The target was a glutathione transferase from Ciona intestinalis.

Target sequence: MGENDTERALVDMYTEGIMDMSNVGLAYPFKPDKAQFWSENKEKLGTKYFSVYENILQTTNNGHLVGNKQTMADVLLFESFVHYLHIDKDVLNNYPNLQKFMASQKEIPWVQKFLQPGSNRKPFPDEKYVAMVAEIFFS

Starting minibinder: MKKFRKKVLKFLKEYFSGFAIMFLLKMLPKRQEEILDIIFKDKEFKEYLKKNKDKFSEQLIKYFSSFLN

Co-folded model of the target and the binder:
């Protein structure tokens, strides 16, 4: 987490914003025309959300959103972009600090372990995911 | 085992991620307490997490524990 009350407040604020940012990705697997949905939302996602975290990373200039070590905000940001890059490999092309952030996170040993074959990392949302959600929703 | 609980357990074991937890909590707001109970108190899910423990899973569980105020 953060190291003091100011850093804790920033971590809380940034995680809430990242949760908001994730809404587009949460909806994506359920859309009948995924390509159209993505094309309609990609630019807004960039201007409303990605630019904010891009600027924060520019300001901190140390590969972290808050302070000088990994916090929950970094973990959630990384998770969200793993999913967005799965949807669109070029989604971060205009955001060099987010690109550097993703590269730096992938150099952390436990992140490397998570990304290797045979780890606990689960499949990205697919048709089976959608079907299982439907079963839960109608329980 | 209740049908809802069994289906949520199966889903979380197959698709455990921050996205999956976020999705359940946001799309089933009237069932949030039940979903959080499964994540943090279900004996079968606790055993799954012990066998599959990693740093990402720990951080995700830690974040979502704040919803249990």
């Amino acid at each position: 987490m953060g190291e003091n009350d100011t850093e804790r407040a920033l971590v809380d604020m940034y995680t809430e914003g990242i949760m908001d940012m994730s809404n587009v990705g949460l909806a994506y697997p359920f859309k009948p025309d995924k390509a159209q949905f993505w094309s309609e939302n990609k630019e807004k996602l960039g201007t409303k959300y990605f630019s904010v975290y891009e600027n924060i990373l520019q300001t901190t200039n140390n590969g972290h959103l808050v302070g000088n070590k990994q916090t929950m905000a970094d973990v959630l940001l990384f998770e969200s972009f793993v999913h967005y890059l799965h949807i669109d490999k070029d989604v971060l092309n205009n955001y060099p600090n987010l690109q550097k952030f993703m590269a730096s996170q992938k150099e952390i040993p436990w992140v490397q372990k998570f990304l290797q074959p045979g780890s606990n990392r689960k499949p990205f949302p697919d048709e089976k995911y959608v079907a299982m959600v439907a079963e839960i929703f109608f329980s | 085992m209740k049908k809802f609980r069994k289906k949520v357990l199966k889903f979380l074991k197959e698709y455990f991620s921050g996205f999956a937890i976020m999705f359940l909590l946001k799309m089933l707001p009237k069932r949030q307490e039940e979903i959080l109970d499964i994540i943090f108190k279900d004996k079968e899910f606790k055993e799954y997490l012990k066998k599959n423990k990693d740093k990402f899973s720990e951080q995700l569980i830690k974040y979502f524990s704040s919803f249990l105020n």

Every structure and outcome here came from computational prediction, and binding was never measured.

The first step was F16P+M27R. The binder's F16, in a loop, only grazed target K122, while M27, in helix 2, brushed target F137. The pair underperformed in silico, and the starting design remained the current lead. The variant could not be placed reliably, which such light contacts did little to explain, though proline may have constrained the loop.

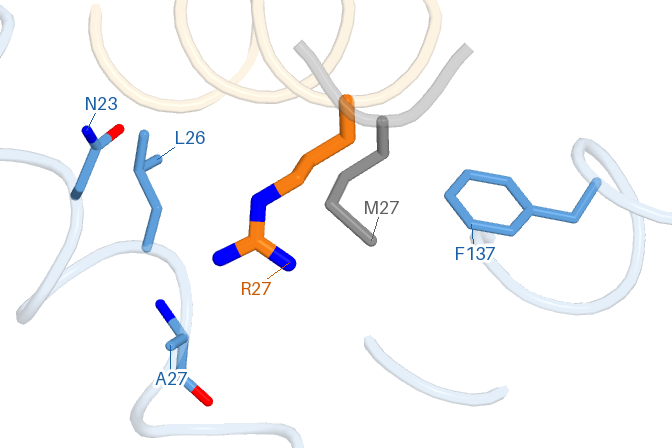
M27R is shown near target N23, L26, A27 and F137, with the old side chain gray, the new one orange and target residues blue. Each close-up shows one of several predicted models, with close polar atoms joined by dashes; a bond that most other predictions lack is treated as absent in the text.

Next came F16Q+F19A+L60F. Binder F16 and L60 made only glancing contacts, but F19, in helix 2, nestled against target S22, G25, L26, E79, S80 and H83. This combination was predicted to destabilize the complex severely, and no dependable pose emerged. Trimming a well-embedded ring to a methyl group was the likeliest cause.

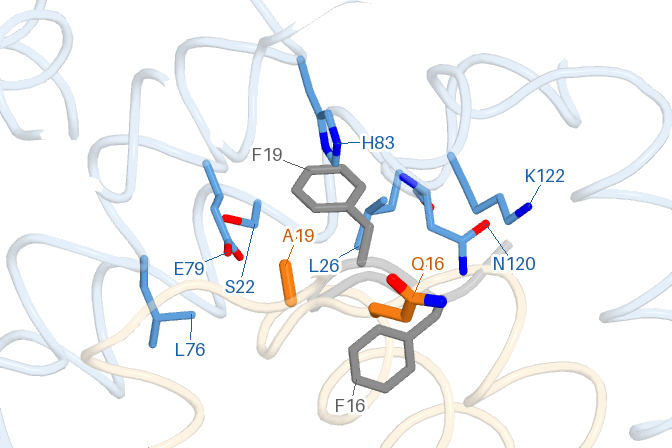
F19A and F16Q are shown with target S22, L26, E79, H83 and K122.

Step three, F11Y+Y15M+F19E, changed that same ring and two others in helix 1. Binder F11 lay against target Y129, M132, V133 and I136, while Y15 lay along target P123 and hydrogen-bonded to D126 and the Y129 backbone. The variant underperformed badly in silico, with its placement uncertain. Methionine could not replace the tyrosine hydroxyl, and glutamate would have brought negative charge close to target E79.

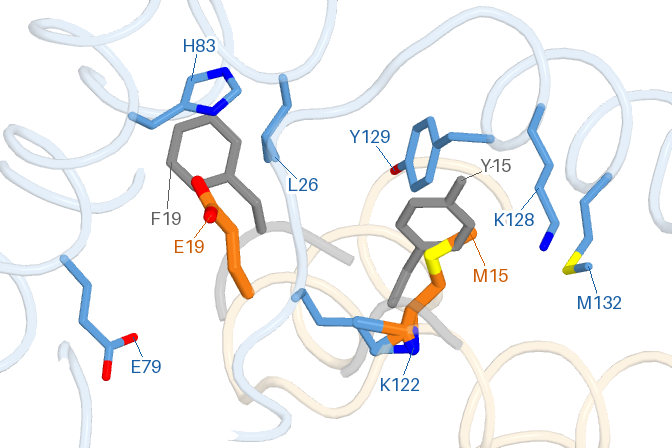
Y15M and F19E are shown with target L26, E79, H83, Y129 and M132.

In Y15W+K26T, the binder's Y15 was changed along with K26, a helix 2 residue hydrogen-bonded to target N23. The prediction was a destabilized complex, again without a trustworthy pose. Tryptophan kept an aromatic surface, so position 15 perhaps needed tyrosine's particular shape and hydroxyl, although the shorter threonine could have contributed.

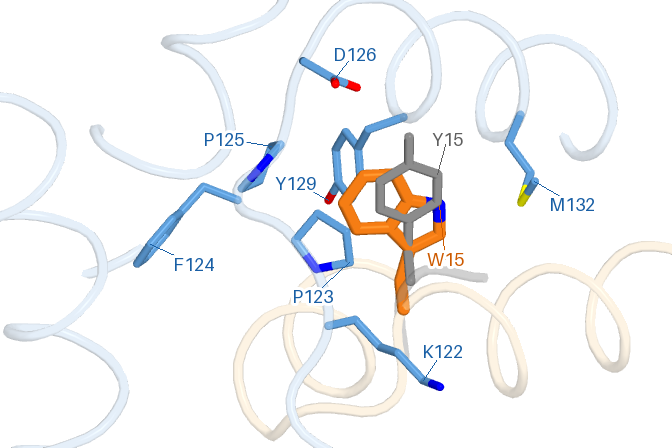
Y15W is shown among target P123, D126, Y129 and M132.

Step five was G18I+F23Q, both in helix 2. Binder G18 offered only a backbone hydrogen bond to target E79, and F23 rested on target L26, F30 and V133. This design outperformed the start by a wide margin in silico and became the current lead. I18 kept the backbone bond and added side-chain contact with target M19 and E79. Q23 retained the ring's neighbors while gaining a hydrogen bond to target Y129. Filling empty space and supplying a polar partner for that tyrosine could each have helped.

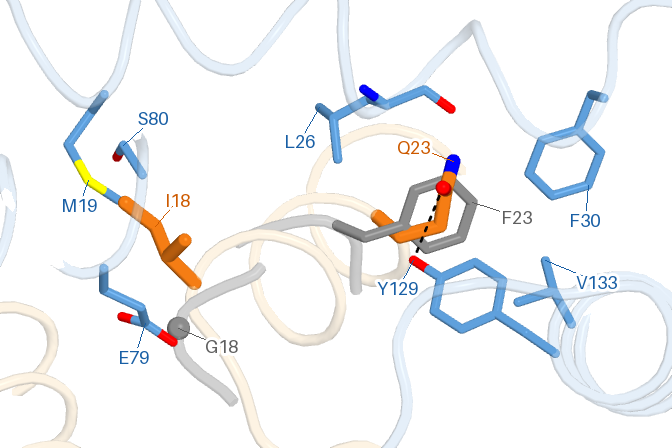
F23Q and G18I are shown with target M19, L26, F30, E79, Y129 and V133.

With both mutations carried forward, the next step was V8F+D54G+Q59E. Binder V8, in helix 1, touched target I136, the loop residue D54 skimmed target F114 and N120, and Q59, in helix 5, met target V75. Together these were predicted to destabilize the complex greatly. F8 hardly reached I136, and G54 had no lasting contact. E59 formed a salt bridge with target R8, which apparently could not make up for the poorer fit elsewhere.

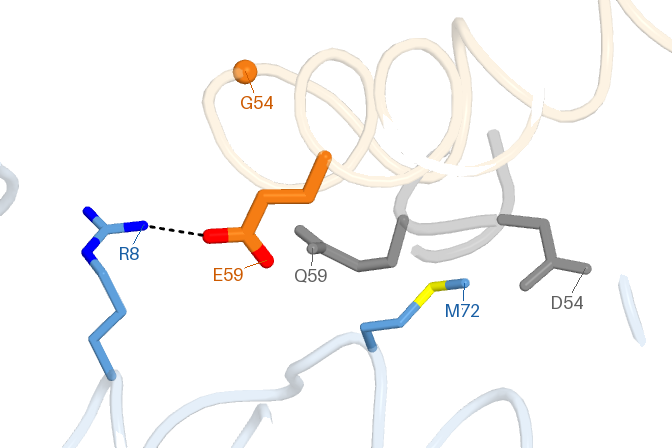
Q59E and D54G are shown with target R8 and M72, the old binder superimposed on the new pose.

Then came F11L+F16Y+Y63R. Binder F11 occupied the patch around target M132, F16 still grazed target K122, and Y63, in helix 5, covered target T15, M19, M72 and L76. The variant underperformed the current lead in silico. L11 kept the same neighbors and Y16 brushed target R121, but R63 found no stable partner. A flexible, charged side chain probably suited that largely nonpolar surface less well than a ring.

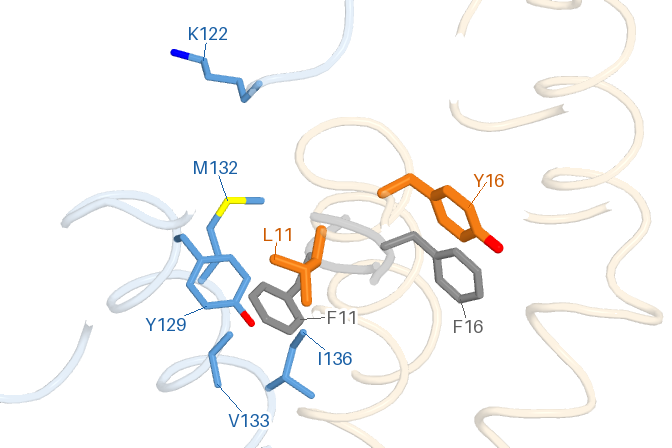
F11L and F16Y are shown with target K122, Y129, M132, V133 and I136.

Step eight, M27K+K55S+Y63H, replaced the binder's Y63 along with M27, now against target V133 and F137, and K55, which leaned on target W110. Predicted stability was essentially unchanged, and the current lead stayed. K27 met target F30, S55 scarcely reached W110, and H63 lay on target T71, M72 and V75. Histidine's ring, together with new contacts from binder Q59, F64 and F67, may have offset the losses.

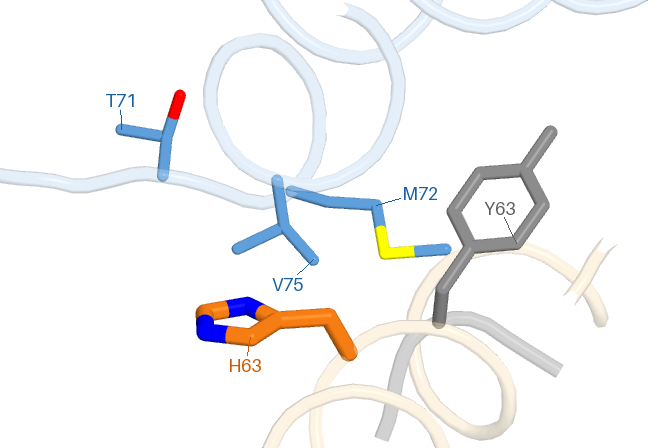
Y63H is shown with target T71, M72 and V75, the old binder overlaid on the new pose.

The following step was K13V+Y15H+Y63S. Binder K13 only brushed target K122, whereas Y15 was bonded to target D126 and Y63 spanned the surface around target M72. In silico the result underperformed heavily, and its position on the target was unresolved. Histidine may have been too short to reproduce the bonds of Y15, while serine removed the ring at 63 altogether.

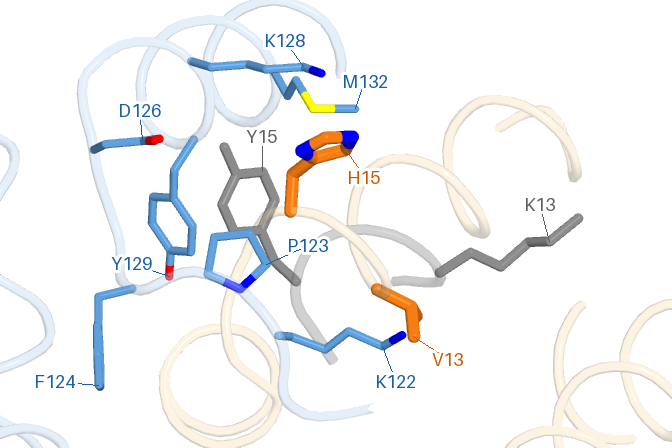
Y15H and K13V are shown with target K122, P123, D126, Y129 and M132, the variant placed on the earlier design's pose.

Step ten was I18R+F19Y+F64I. Binder I18 touched target M19 and E79, F19 sat among target S22, G25, L26, H83 and Y84, and F64 touched target M19. The variant ran about level with the current lead in silico and was not kept. R18 gained a salt bridge to E79 and hydrogen bonds to target S22 and S80, Y19 kept most of its neighbors, and I64 lost contact. The cost of stripping water from the new polar groups may have cancelled their benefit.

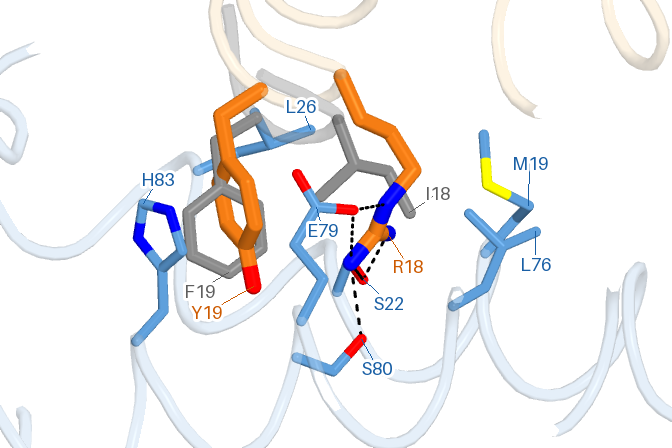
F19Y and I18R are shown with target M19, S22, L26, E79, S80 and H83.

L24E+K53E introduced two acids, one where binder L24 in helix 2 met target I136 and one where the loop residue K53 skimmed target N120. A large destabilization of the complex was predicted, and no reliable pose was found. Setting a carboxylate against the nonpolar I136 seemed the more probable cause.

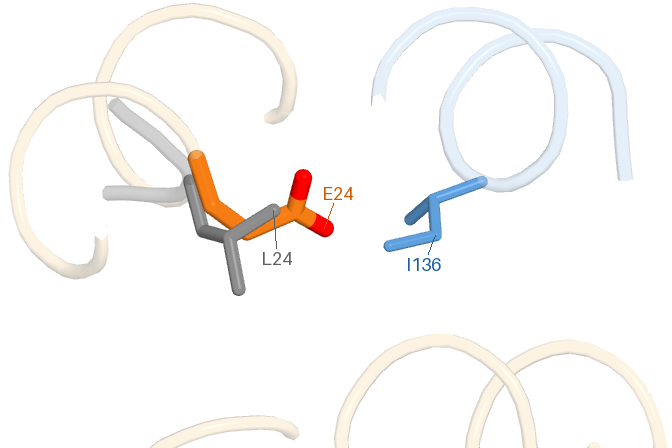
L24E is shown beside target I136, with the variant superimposed on the earlier design's pose.

Step twelve was K26Q+F56T+L60D. Binder K26 contacted target N23 and L26. In helix 5, F56 lay among target V75, F78, E79, W110 and F114, and L60 grazed target L76 and E79. The mutations were predicted to leave stability about the same, so the current lead held. The binder shifted, leaving T56 and D60 with only faint contacts. Q26 kept a hydrogen bond to N23 and added one to the target M19 backbone, and binder F19 gained contact with E79, which may have compensated for the missing ring.

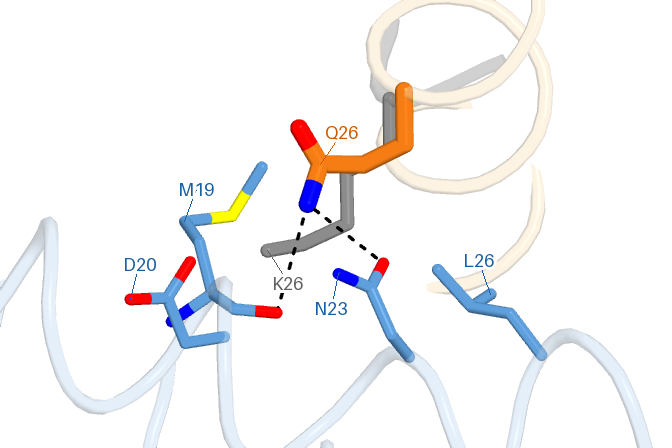
K26Q is shown with target M19, D20, N23 and L26, the old binder aligned to the new pose.

A20L+F56K changed the same ring, together with binder A20 in helix 2, which lightly touched target Y129. This pair underperformed in silico. The pose moved again, with L20 reaching target P123, F124, P125 and Y129, and K56 bonding to the backbone of target F114 and Q116. Meanwhile binder Y15, I18 and F19 each gave up contact, so the rearrangement may have cost more than it gained.

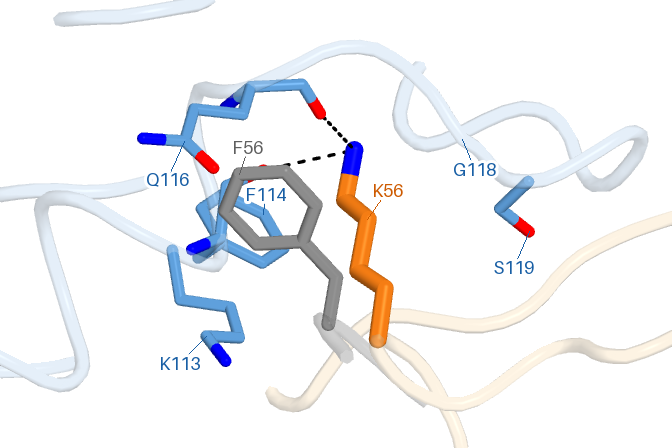
F56K is shown with target F114, Q116 and S119, the old binder overlaid on the new pose.

Next was V8I+A20N+K26F, at binder positions that touched target I136, grazed target Y129 and hydrogen-bonded to target N23, respectively. The complex was predicted to be strongly destabilized. I8 still met I136 and N20 rested on Y129, while F26 contacted target M19 and L26 without the hydrogen bond. Binder Y48 also lost its bond to target K122. These modest changes did not clearly account for so large a drop.

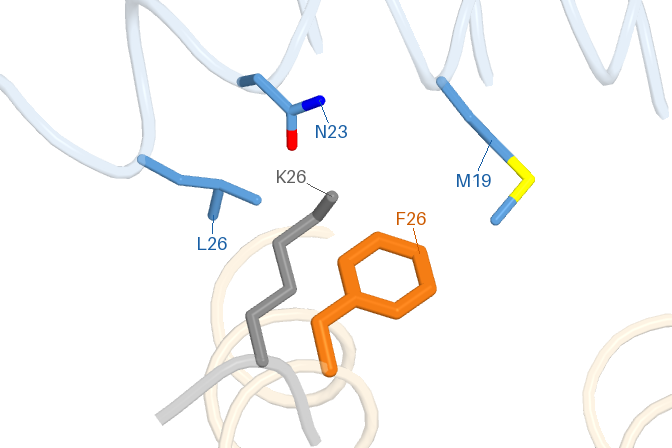
K26F is shown with target M19, N23 and L26.

Step fifteen, E14M+Y15L, altered neighbors in helix 1, where binder E14 formed a salt bridge with target K128 and Y15 bonded to target D126 and the Y129 backbone. The design fell far behind, underperforming in silico with no credible pose. Neither nonpolar replacement could make those interactions, which suggested that this stretch needed polar recognition as well as packing.

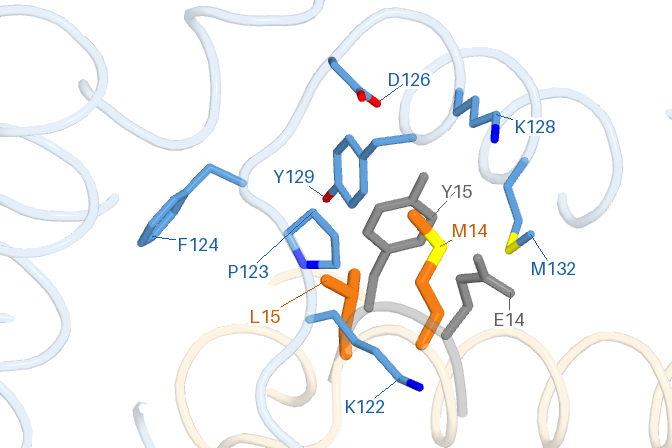
Y15L and E14M are shown with target P123, D126, K128, Y129 and M132.

Then came K26R+L28S. Binder K26 was bonded to target N23, and L28, in the loop after helix 2, touched target F137. The predicted effect on stability was roughly neutral, and the pair was not adopted. R26 kept only its contact with target L26, S28 had no steady partner, and the bond from binder Y48 to target K122 disappeared. None of the lost interactions therefore looked indispensable.

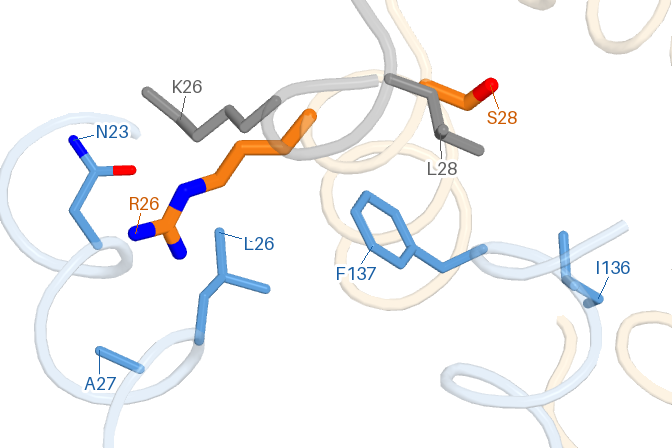
K26R and L28S are shown with target N23, L26, A27, I136 and F137.

Step seventeen was F16G+F19L+Q59I. Binder F16 grazed target K122, F19 filled the site by target S22, L26 and H83, and Q59 touched target V75. These mutations were predicted to stabilize the complex, and the design became the current lead. G16 still only skimmed K122, L19 fitted against target M19, S22, L26 and E79, and I59 reached target M72, V75 and W110. Isoleucine plausibly suited that nonpolar patch better than glutamine, and leucine seemed to retain enough hydrophobic bulk at 19, but the individual contributions could not be separated.

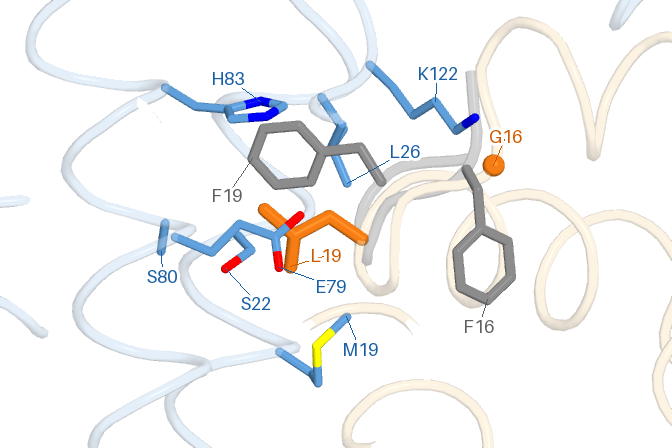
F19L and F16G are shown with target M19, S22, L26, E79, H83 and K122.

On that background came D54A+K55S+I61E. Binder D54 now hydrogen-bonded to target N120, K55 leaned on target W110, and I61, in helix 5, had no consistent target contact. The variant underperformed sharply in silico. S55 still touched W110 and E61 stayed clear of the target, but A54 lost its partner, and the bonds from binder N52 to N120 and Y48 to target K122 vanished. Since K55S had been tolerated in step eight, suspicion fell more on the other two mutations.

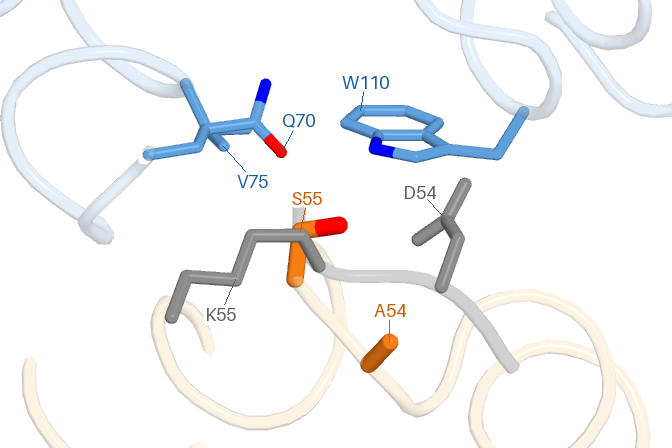
K55S and D54A are shown with target Q70, V75 and W110, the old binder superimposed on the new pose.

Y48F+I61E paired the same mutation at the noncontacting position 61 with a change to binder Y48, in helix 4, which hydrogen-bonded to target K122. The prediction was a greatly destabilized complex. Neither new residue held a target contact, and binder N52 again lost its bond to target N120. The missing hydroxyl may have mattered, but step sixteen had lost the K122 bond without evident cost. I61E, shared by both of these poor variants, might instead have disturbed the binder's own packing.

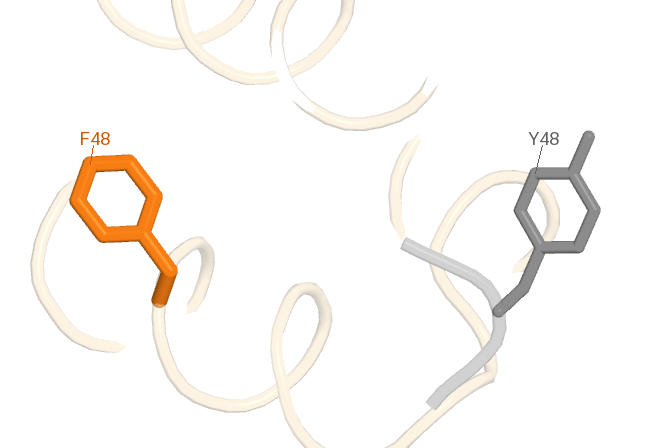
Y48F is shown with the old binder overlaid on the new pose and no target residue near enough to draw.

The best design overall was the one from step seventeen, carrying F16G+G18I+F19L+F23Q+Q59I. It far outperformed the start in silico, and its interface was predicted with confidence.

Final sequence: MKKFRKKVLKFLKEYGSILAIMQLLKMLPKRQEEILDIIFKDKEFKEYLKKNKDKFSEILIKYFSSFLN

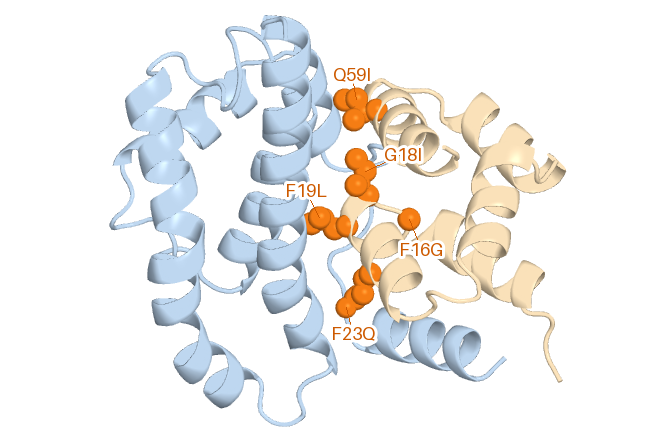
The final complex is shown with the target pale blue, the binder pale orange and the side chains that differ from the start as orange spheres.

Because mutations always came in groups, what this target wanted had to be inferred from patterns. Along helix 1, the predictions favored tyrosine at binder position 15, lying by target P123 and bonding to D126, since every variant that replaced it lost a reliable pose. Beside it, the best design kept E14 paired with target K128 and nonpolar side chains at 8, 11 and 24 around target I136.

In helix 2, the predictions favored a sizeable hydrophobic residue at 19, where leucine and aromatic rings were accommodated. They also favored isoleucine at 18, which ended up against target L76, together with glutamine at 23 bonding to target Y129. In helix 5, they favored isoleucine at 59 against target M72, V75 and W110, and a ring at 63 near M72. Binder positions 26 to 28, 55 and 56 accepted some changes, though without a net gain.

The predictions argued against alanine at 19, acids at 19, 24, 59 or 61, and replacing D54 near target N120, each seen only alongside other mutations. New salt bridges did not ensure a better result. The favored binder brought nonpolar side chains to the target's nonpolar patches while keeping polar partners for target D126, K128 and Y129.